The target is DNA polymerase from Marinobacter: MGDQVDIREAVLVFGEKLAGRFDAVQLILFGSRARGDYHDESDADVAVVLAGQPGDFVDTKLEMAGLAFEVLLDTGVLIQALPVWECEWANPKGYSTPELLENIVRDGIVLWRAG

The starting antibody Fv, numbered sequentially along each chain: VH: EVQLVQSGAEVKKPGESLKISCKGSGYTSKKPLNGWVRQMPGKGLEWMGIISMFLGETRYSPSFQGQVTISADKSITTAYLQWSSLKASDTAMYYCARGSSPRHLSEIHWGQGTLVTVSS VL: DIVMTQTPLSSPVTLGQPASISCRSSQSLLDILGRTRLYWLQQRPGQPPRLLIYEVSNRASGVPDRFSGSGAGTDFTLKISRVEAEDVGVYYCMQSVELPYTFGGGTKVEIK

Here is the predicted structure of the unmutated complex.
Amino acid sequence: MGDQVDIREAVLVFGEKLAGRFDAVQLILFGSRARGDYHDESDADVAVVLAGQPGDFVDTKLEMAGLAFEVLLDTGVLIQALPVWECEWANPKGYSTPELLENIVRDGIVLWRAG
Amino acid sequence: EVQLVQSGAEVKKPGESLKISCKGSGYTSKKPLNGWVRQMPGKGLEWMGIISMFLGETRYSPSFQGQVTISADKSITTAYLQWSSLKASDTAMYYCARGSSPRHLSEIHWGQGTLVTVSS
Amino acid sequence: DIVMTQTPLSSPVTLGQPASISCRSSQSLLDILGRTRLYWLQQRPGQPPRLLIYEVSNRASGVPDRFSGSGAGTDFTLKISRVEAEDVGVYYCMQSVELPYTFGGGTKVEIK
Repeated sequence: MGDQVDIREAVLVFGEKLAGRFDAVQLILFGSRARGDYHDESDADVAVVLAGQPGDFVDTKLEMAGLAFEVLLDTGVLIQALPVWECEWANPKGYSTPELLENIVRDGIVLWRAG
Repeated sequence: EVQLVQSGAEVKKPGESLKISCKGSGYTSKKPLNGWVRQMPGKGLEWMGIISMFLGETRYSPSFQGQVTISADKSITTAYLQWSSLKASDTAMYYCARGSSPRHLSEIHWGQGTLVTVSS
Repeated sequence: DIVMTQTPLSSPVTLGQPASISCRSSQSLLDILGRTRLYWLQQRPGQPPRLLIYEVSNRASGVPDRFSGSGAGTDFTLKISRVEAEDVGVYYCMQSVELPYTFGGGTKVEIK
């Protein structure tokens, strides 16, 4: 439980850094940390739902990796960001890996949502 | 049990290239932060930069930005420090260092050092 | 850049007597999670550095209890209550709260 408090704080710090660069509308923890089957060195898988038109996935993921590195240095928590645009989120069948989005919807923990 | 093993000492001439390595062995973190530290003869410690093998992200001290390249091969848990053109002033001991956990730096593992000598 | 200033530069000490090393930072070392990211390293002659104290006052594994760290704000101290022959070497403070990480200039402890 204390470990998950640190994860939540790190994701919120990540959200603050994202706000300066991206129009993020949700941050959703998924993967082993969301399922509860993680170990001490497990990263925090975070879906970043973005407003607006889809950008370049690779470039966006690389830029988010730079922000995640700042969070890692600041908090010690390794965040693996998955950018997903709202139109993809709304239509998982059109996504390249629809099962991934379906699993996030089912098992994910929303840690932050735009007001 | 956890060890960082660096490549052997190097004797080079100015203008030559060099790439030295730091490989983790034993039980080590899968996603370590790897730092490089320079110690010039008779001098103190200088932080050169840090790399996340998992994120593929590197950060340099301003003093070393553009002077060296830090890279890694996460498949063999190895970090590298590289010069494209050595100078005599690069003569120093170079250490790699990795934290035991990125969340808590309660342990820092250090390599044995790689002595680089650059002379005409 | 955070400047780390150590005093003294050299500390010759009679065997069995205490040693005290000061480290002053140019700004707070408090991180976003409330930890003070101040570390002490020992470098024995001919050896790589090793971690002695993490986060101001916590001894690393295997470090004898004659080593203690203290401090707050920007002023930090490493003490050796009774110096032994194996304590000869150079001691560095280090901060990891922001890049670039920086070290103090070092303090050489030697037996007089």

All structures and outcomes here are computed predictions, and none has been checked by experiment.

## Heavy S29D

Heavy S29, in CDR-H1, only grazes target E41. With heavy S29D, predicted binding is unchanged. The aspartate finds no lasting partner, suggesting a peripheral position, and the starting design remains the parent.

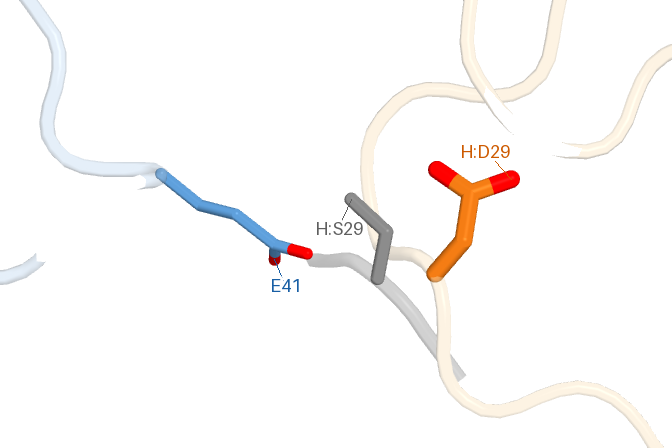
Heavy S29D beside target E41, with the old side chain gray, the new one orange and the target's residues blue. Only one of the repeated predictions is pictured each time, with dashes for its possible hydrogen bonds; the text counts only contacts that most of the models share.

## Heavy L33E and R59Y, light R37M

Heavy L33E replaces a leucine lying against target F69 and L72. Heavy R59Y removes an arginine that rests on target F69 and hydrogen-bonds to the G66 backbone, while light R37M removes one brushing target L73, D74 and T75. Predicted binding is sharply reduced, and the parent stays. No reliable pose emerges, though a carboxylate facing hydrophobic side chains is one plausible liability.

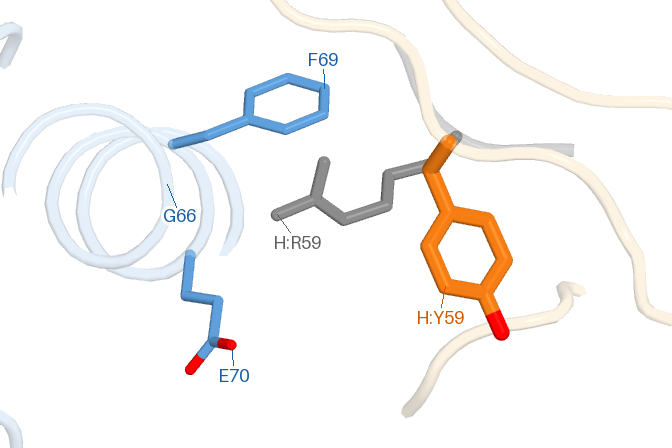
Heavy R59Y with target G66, F69 and E70.

## Heavy R59I, light L99Y

Heavy R59I changes the same arginine at target G66 and F69, and light L99Y enlarges a CDR-L3 leucine touching target L73. This mutant badly underperforms in silico and is dropped. Its placement is too uncertain to blame either mutation.

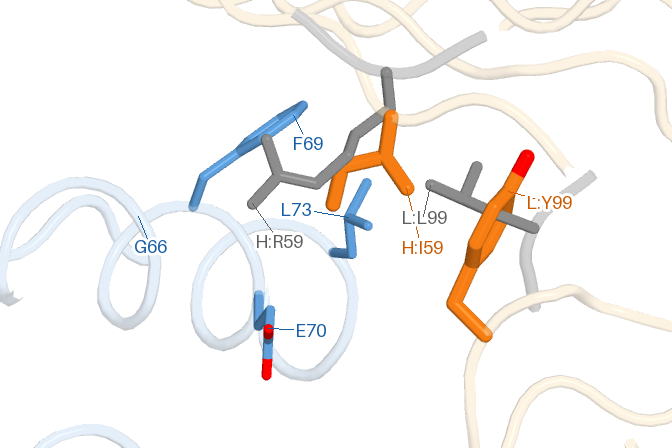
Heavy R59I and light L99Y with target G66, F69 and L73.

## Light R35F

Light R35F puts an aromatic ring in CDR-L1, where arginine just reaches target T75. It is expected to reduce affinity and is not kept. The ring makes no stable contact, and heavy R103 loses its salt bridges to target D3 and D6, so the cost may be indirect.

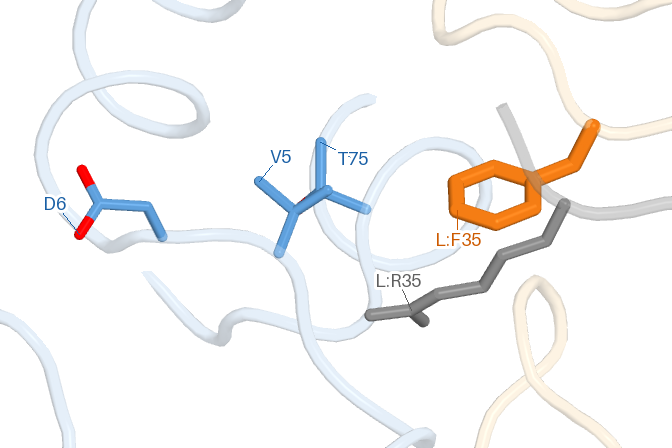
Light R35F with target V5, D6 and T75.

## Light I32R and L33F

Light I32R and L33F alter CDR-L1 neighbors that touch target V13 and T75, respectively. Predicted binding is improved, and this becomes the parent. The arginine forms a salt bridge with target E16, while the phenylalanine spreads over target V5, V13, D74 and T75. Charge pairing, broader packing or both could be responsible.

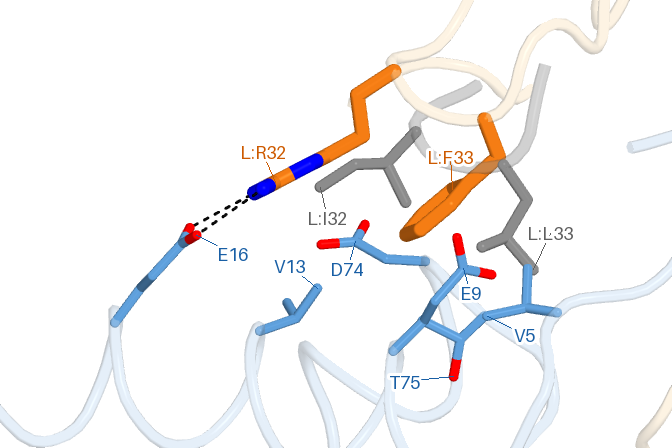
Light I32R and L33F with target V5, V13, E16, D74 and T75.

## Heavy I50L, light Y101N

Heavy I50L reshapes a CDR-H2 contact with target F69, and light Y101N shortens a side chain skimming target L73. The pair is predicted to diminish binding and is set aside. Neither new residue holds a target contact, and heavy L33 leaves target L72, suggesting looser hydrophobic packing.

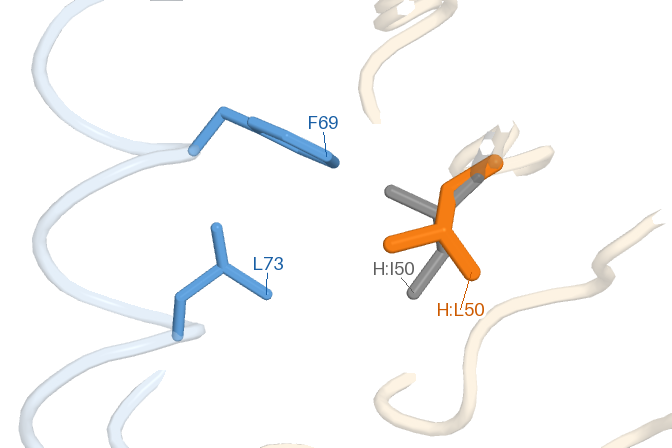
Heavy I50L with target F69 and L73.

## Heavy G56S, light F33L

Heavy G56S changes a glycine with no regular target partner, while light F33L reverts the ring covering target V5, V13, D74 and T75. Predicted binding is essentially unchanged, so the parent stands. The serine stays unengaged, and the leucine meets target D6, E9 and T75. The ring thus seems dispensable, hinting that light R32 mattered more in the earlier gain.

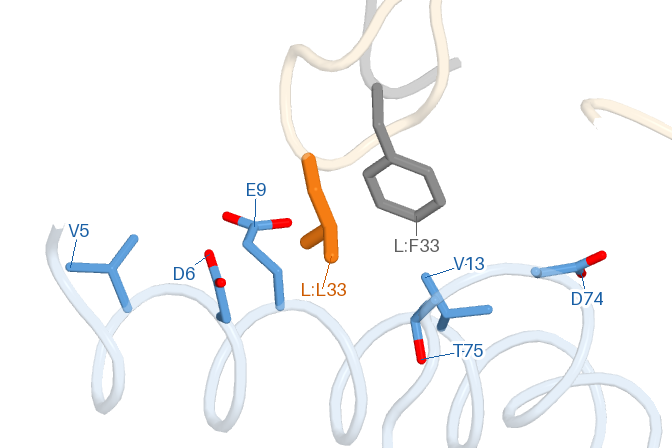
Light F33L with target V5, D6, E9, V13, D74 and T75.

## Heavy H104T

Heavy H104T replaces a CDR-H3 histidine that has no persistent contact with the target. The mutant outperforms the parent in silico and succeeds it. Threonine packs against target D3 and hydrogen-bonds to it through both side chain and backbone. A small hydroxyl-bearing residue probably suits a close approach to this aspartate.

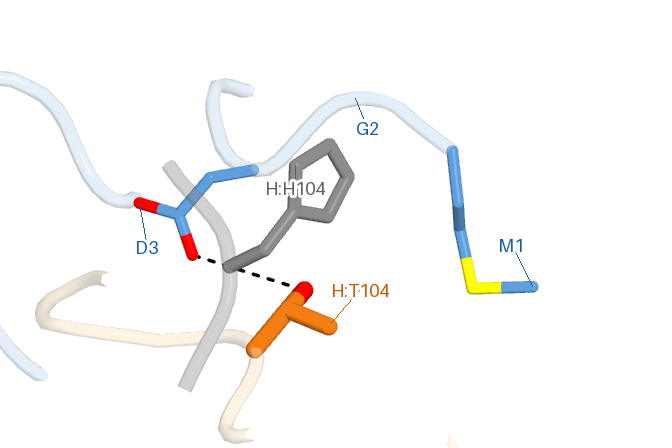
Heavy H104T with target M1, G2 and D3.

## Heavy K30R, P32A and S106R

Heavy K30R replaces a lysine grazing target E41, while heavy P32A and S106R change residues without lasting target contacts. Together they are predicted to boost binding, and all are carried forward. Heavy R30 forms a salt bridge with target D43, heavy A32 stays unengaged, and heavy R106 brushes target M1. Heavy K31 also gains contacts with target Q4, L72 and G76. CDR-H1 may be better seated, but no single mutation can take the credit.

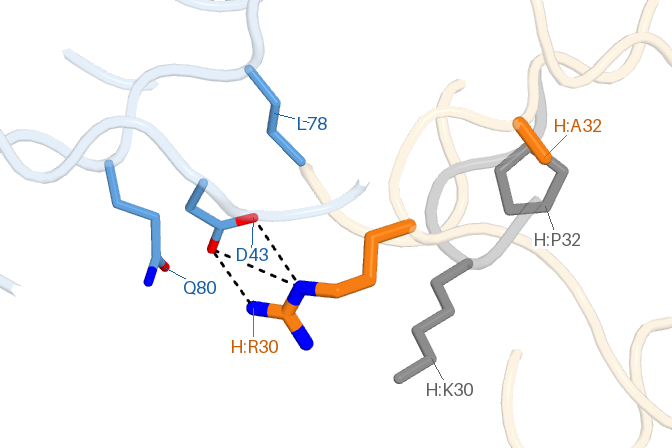
Heavy K30R and P32A with target D43, L78 and Q80, the old binder overlaid on the new pose.

## Heavy R59F and P102F

Heavy R59F and P102F put rings in place of the arginine at target G66 and F69 and the proline against target L72. Predicted binding is reduced, and the parent is retained. Heavy F59 still touches target F69 but cannot donate the hydrogen bond, while heavy F102 finds no stable contact. Either could account for the decline.

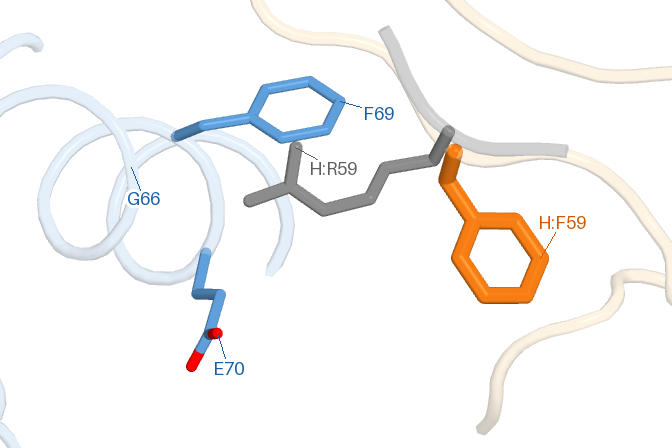
Heavy R59F with target G66, F69 and E70.

## Heavy F54Y

Heavy F54Y adds a hydroxyl to the CDR-H2 ring lying on target strand residues L78 and Q80. The mutant roughly matches the parent in silico and is not adopted. Tyrosine stays on target L78 and hydrogen-bonds to Q80, perhaps only repaying the cost of taking its hydroxyl out of water.

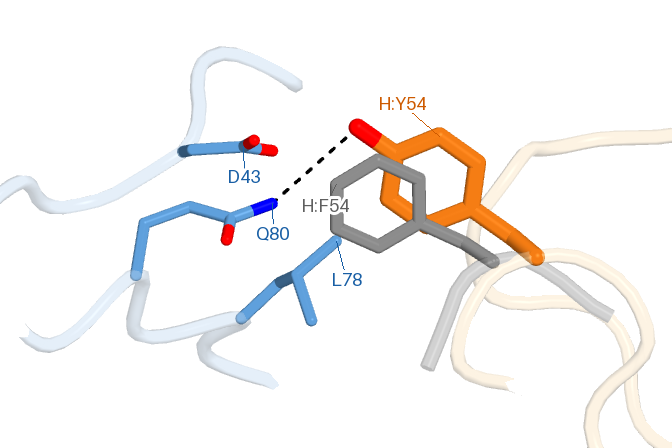
Heavy F54Y with target D43, L78 and Q80.

## Heavy R103K, light R32L

Heavy R103K replaces an arginine that hydrogen-bonds to the target backbone at D3 and D74 and lies against V5, D74 and T75. Light R32L replaces the partner of target E16. The pair is expected to reduce affinity greatly and is discarded. Lysine instead pairs with target D6 and touches G76, the leucine is unengaged, and heavy K31 and T104 lose hydrogen bonds. Losing either arginine's polar contacts could be costly.

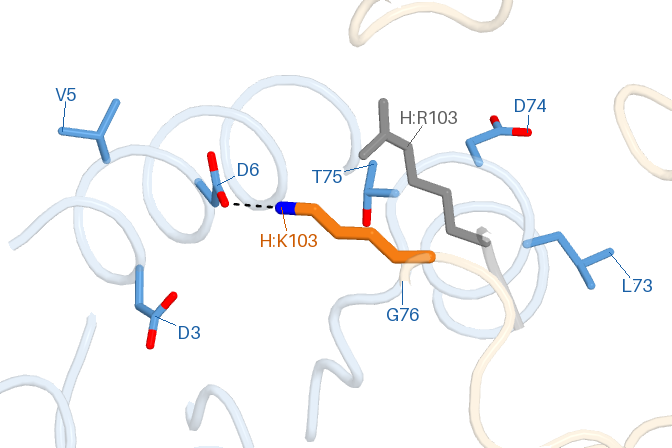
Heavy R103K with target D3, V5, D6, D74, T75 and G76.

## Heavy S101W

Heavy S101W enlarges a CDR-H3 serine in faint contact with target M1 and D3. It underperforms in silico, leaving the parent in place. Tryptophan lies against target L72 and G76 and hydrogen-bonds to the L72 backbone. However, heavy P102 leaves that leucine and heavy T104 loses a hydrogen bond to target D3, so the indole may displace more than it adds.

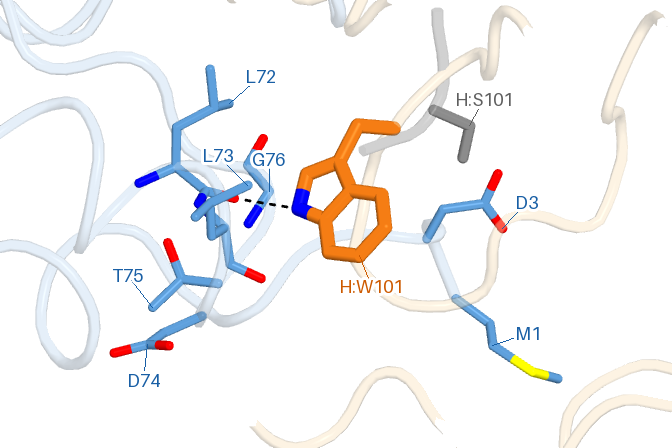
Heavy S101W with target M1, D3, L72 and G76.

## Heavy E57V and S101Y

Heavy E57V replaces a glutamate that lies along target A65, G66 and F69 and hydrogen-bonds to the G66 backbone. Heavy S101Y changes the serine near target M1 and D3. This combination is expected to enhance affinity and becomes the parent. Valine keeps the packing without the hydrogen bond, and tyrosine rests on target D3, unlike the bulkier tryptophan. Meanwhile heavy F54 leaves target L78 and Q80, and heavy R59 loses its bond to target G66. An uncharged residue may better suit this nonpolar helix face, though the tyrosine could contribute as much.

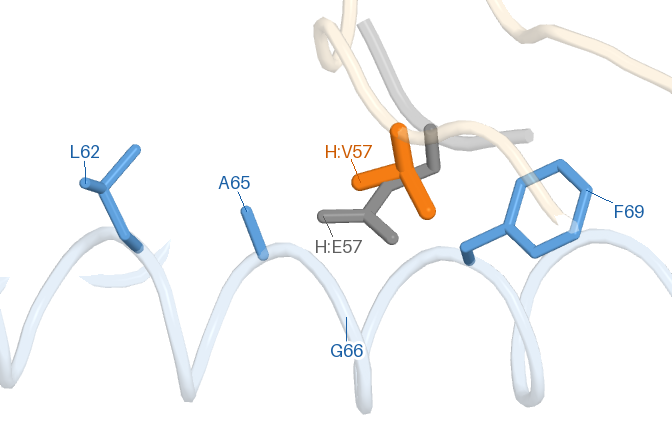
Heavy E57V with target A65, G66 and F69.

## Heavy S52Y and R59T

Heavy S52Y and R59T alter CDR-H2 residues that both touch target F69. Predicted binding is greatly reduced, and the mutant is dropped. Both still meet target F69, and the tyrosine also reaches L78, but the pose shifts. Heavy K31 takes over target D43 from heavy R30 and leaves target Q4 and L72. The larger ring may force this rearrangement, but its effect cannot be separated from losing the arginine.

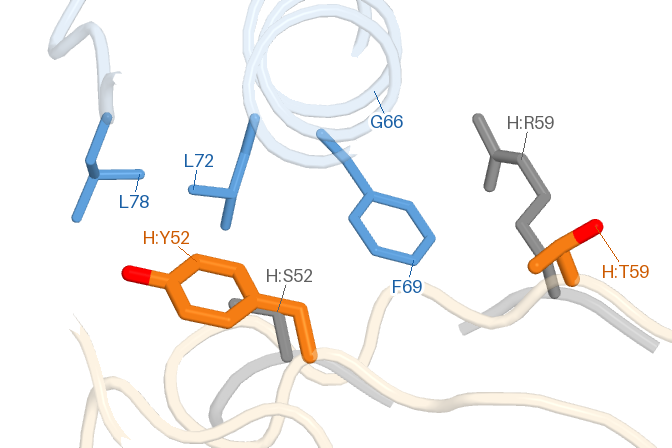
Heavy S52Y and R59T with target G66, F69, L72 and L78.

## What the predictions favor

The best design carries heavy K30R, P32A, E57V, S101Y, H104T and S106R with light I32R and L33F, and far outperforms the starting antibody in silico.

Its sequence is: VH: EVQLVQSGAEVKKPGESLKISCKGSGYTSRKALNGWVRQMPGKGLEWMGIISMFLGVTRYSPSFQGQVTISADKSITTAYLQWSSLKASDTAMYYCARGSYPRTLREIHWGQGTLVTVSS VL: DIVMTQTPLSSPVTLGQPASISCRSSQSLLDRFGRTRLYWLQQRPGQPPRLLIYEVSNRASGVPDRFSGSGAGTDFTLKISRVEAEDVGVYYCMQSVELPYTFGGGTKVEIK

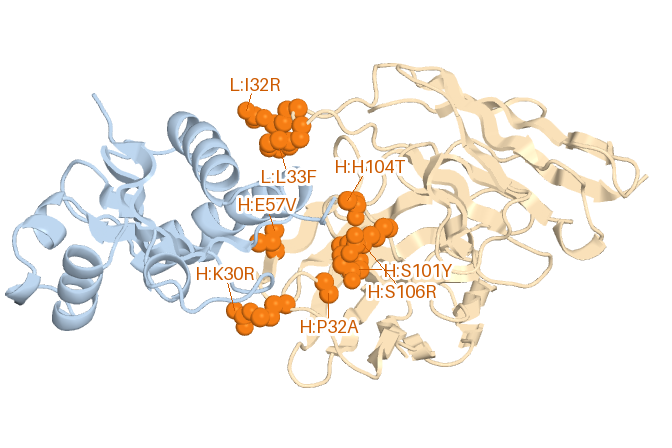
The final complex, with the target pale blue, the binder pale orange and side chains that differ from the start as orange spheres.

The predictions favor a largely hydrophobic center over target F69, L72, L73 and L78, supplied by heavy L33, I50, L55, V57 and P102 and light L99, alongside a small heavy S52. Heavy R59 is worth keeping: every mutant replacing it underperforms in silico, although none changes it alone.

Around that center, they favor polar side chains with specific partners. Heavy R30 pairs with target D43, light R32 with target E16, and the heavy T104 hydroxyl with target D3. Heavy K31, heavy R103 and light R37 offer hydrogen bonds to the target backbone. There is some latitude at heavy 29 and 54 and light 33.

Added bulk calls for caution. Tyrosine is accommodated at heavy 101, but the predictions disfavor tryptophan there and phenylalanine at light 35, as well as combinations that put charge or large rings into the center. A new contact seems worthwhile only if it outweighs those it displaces.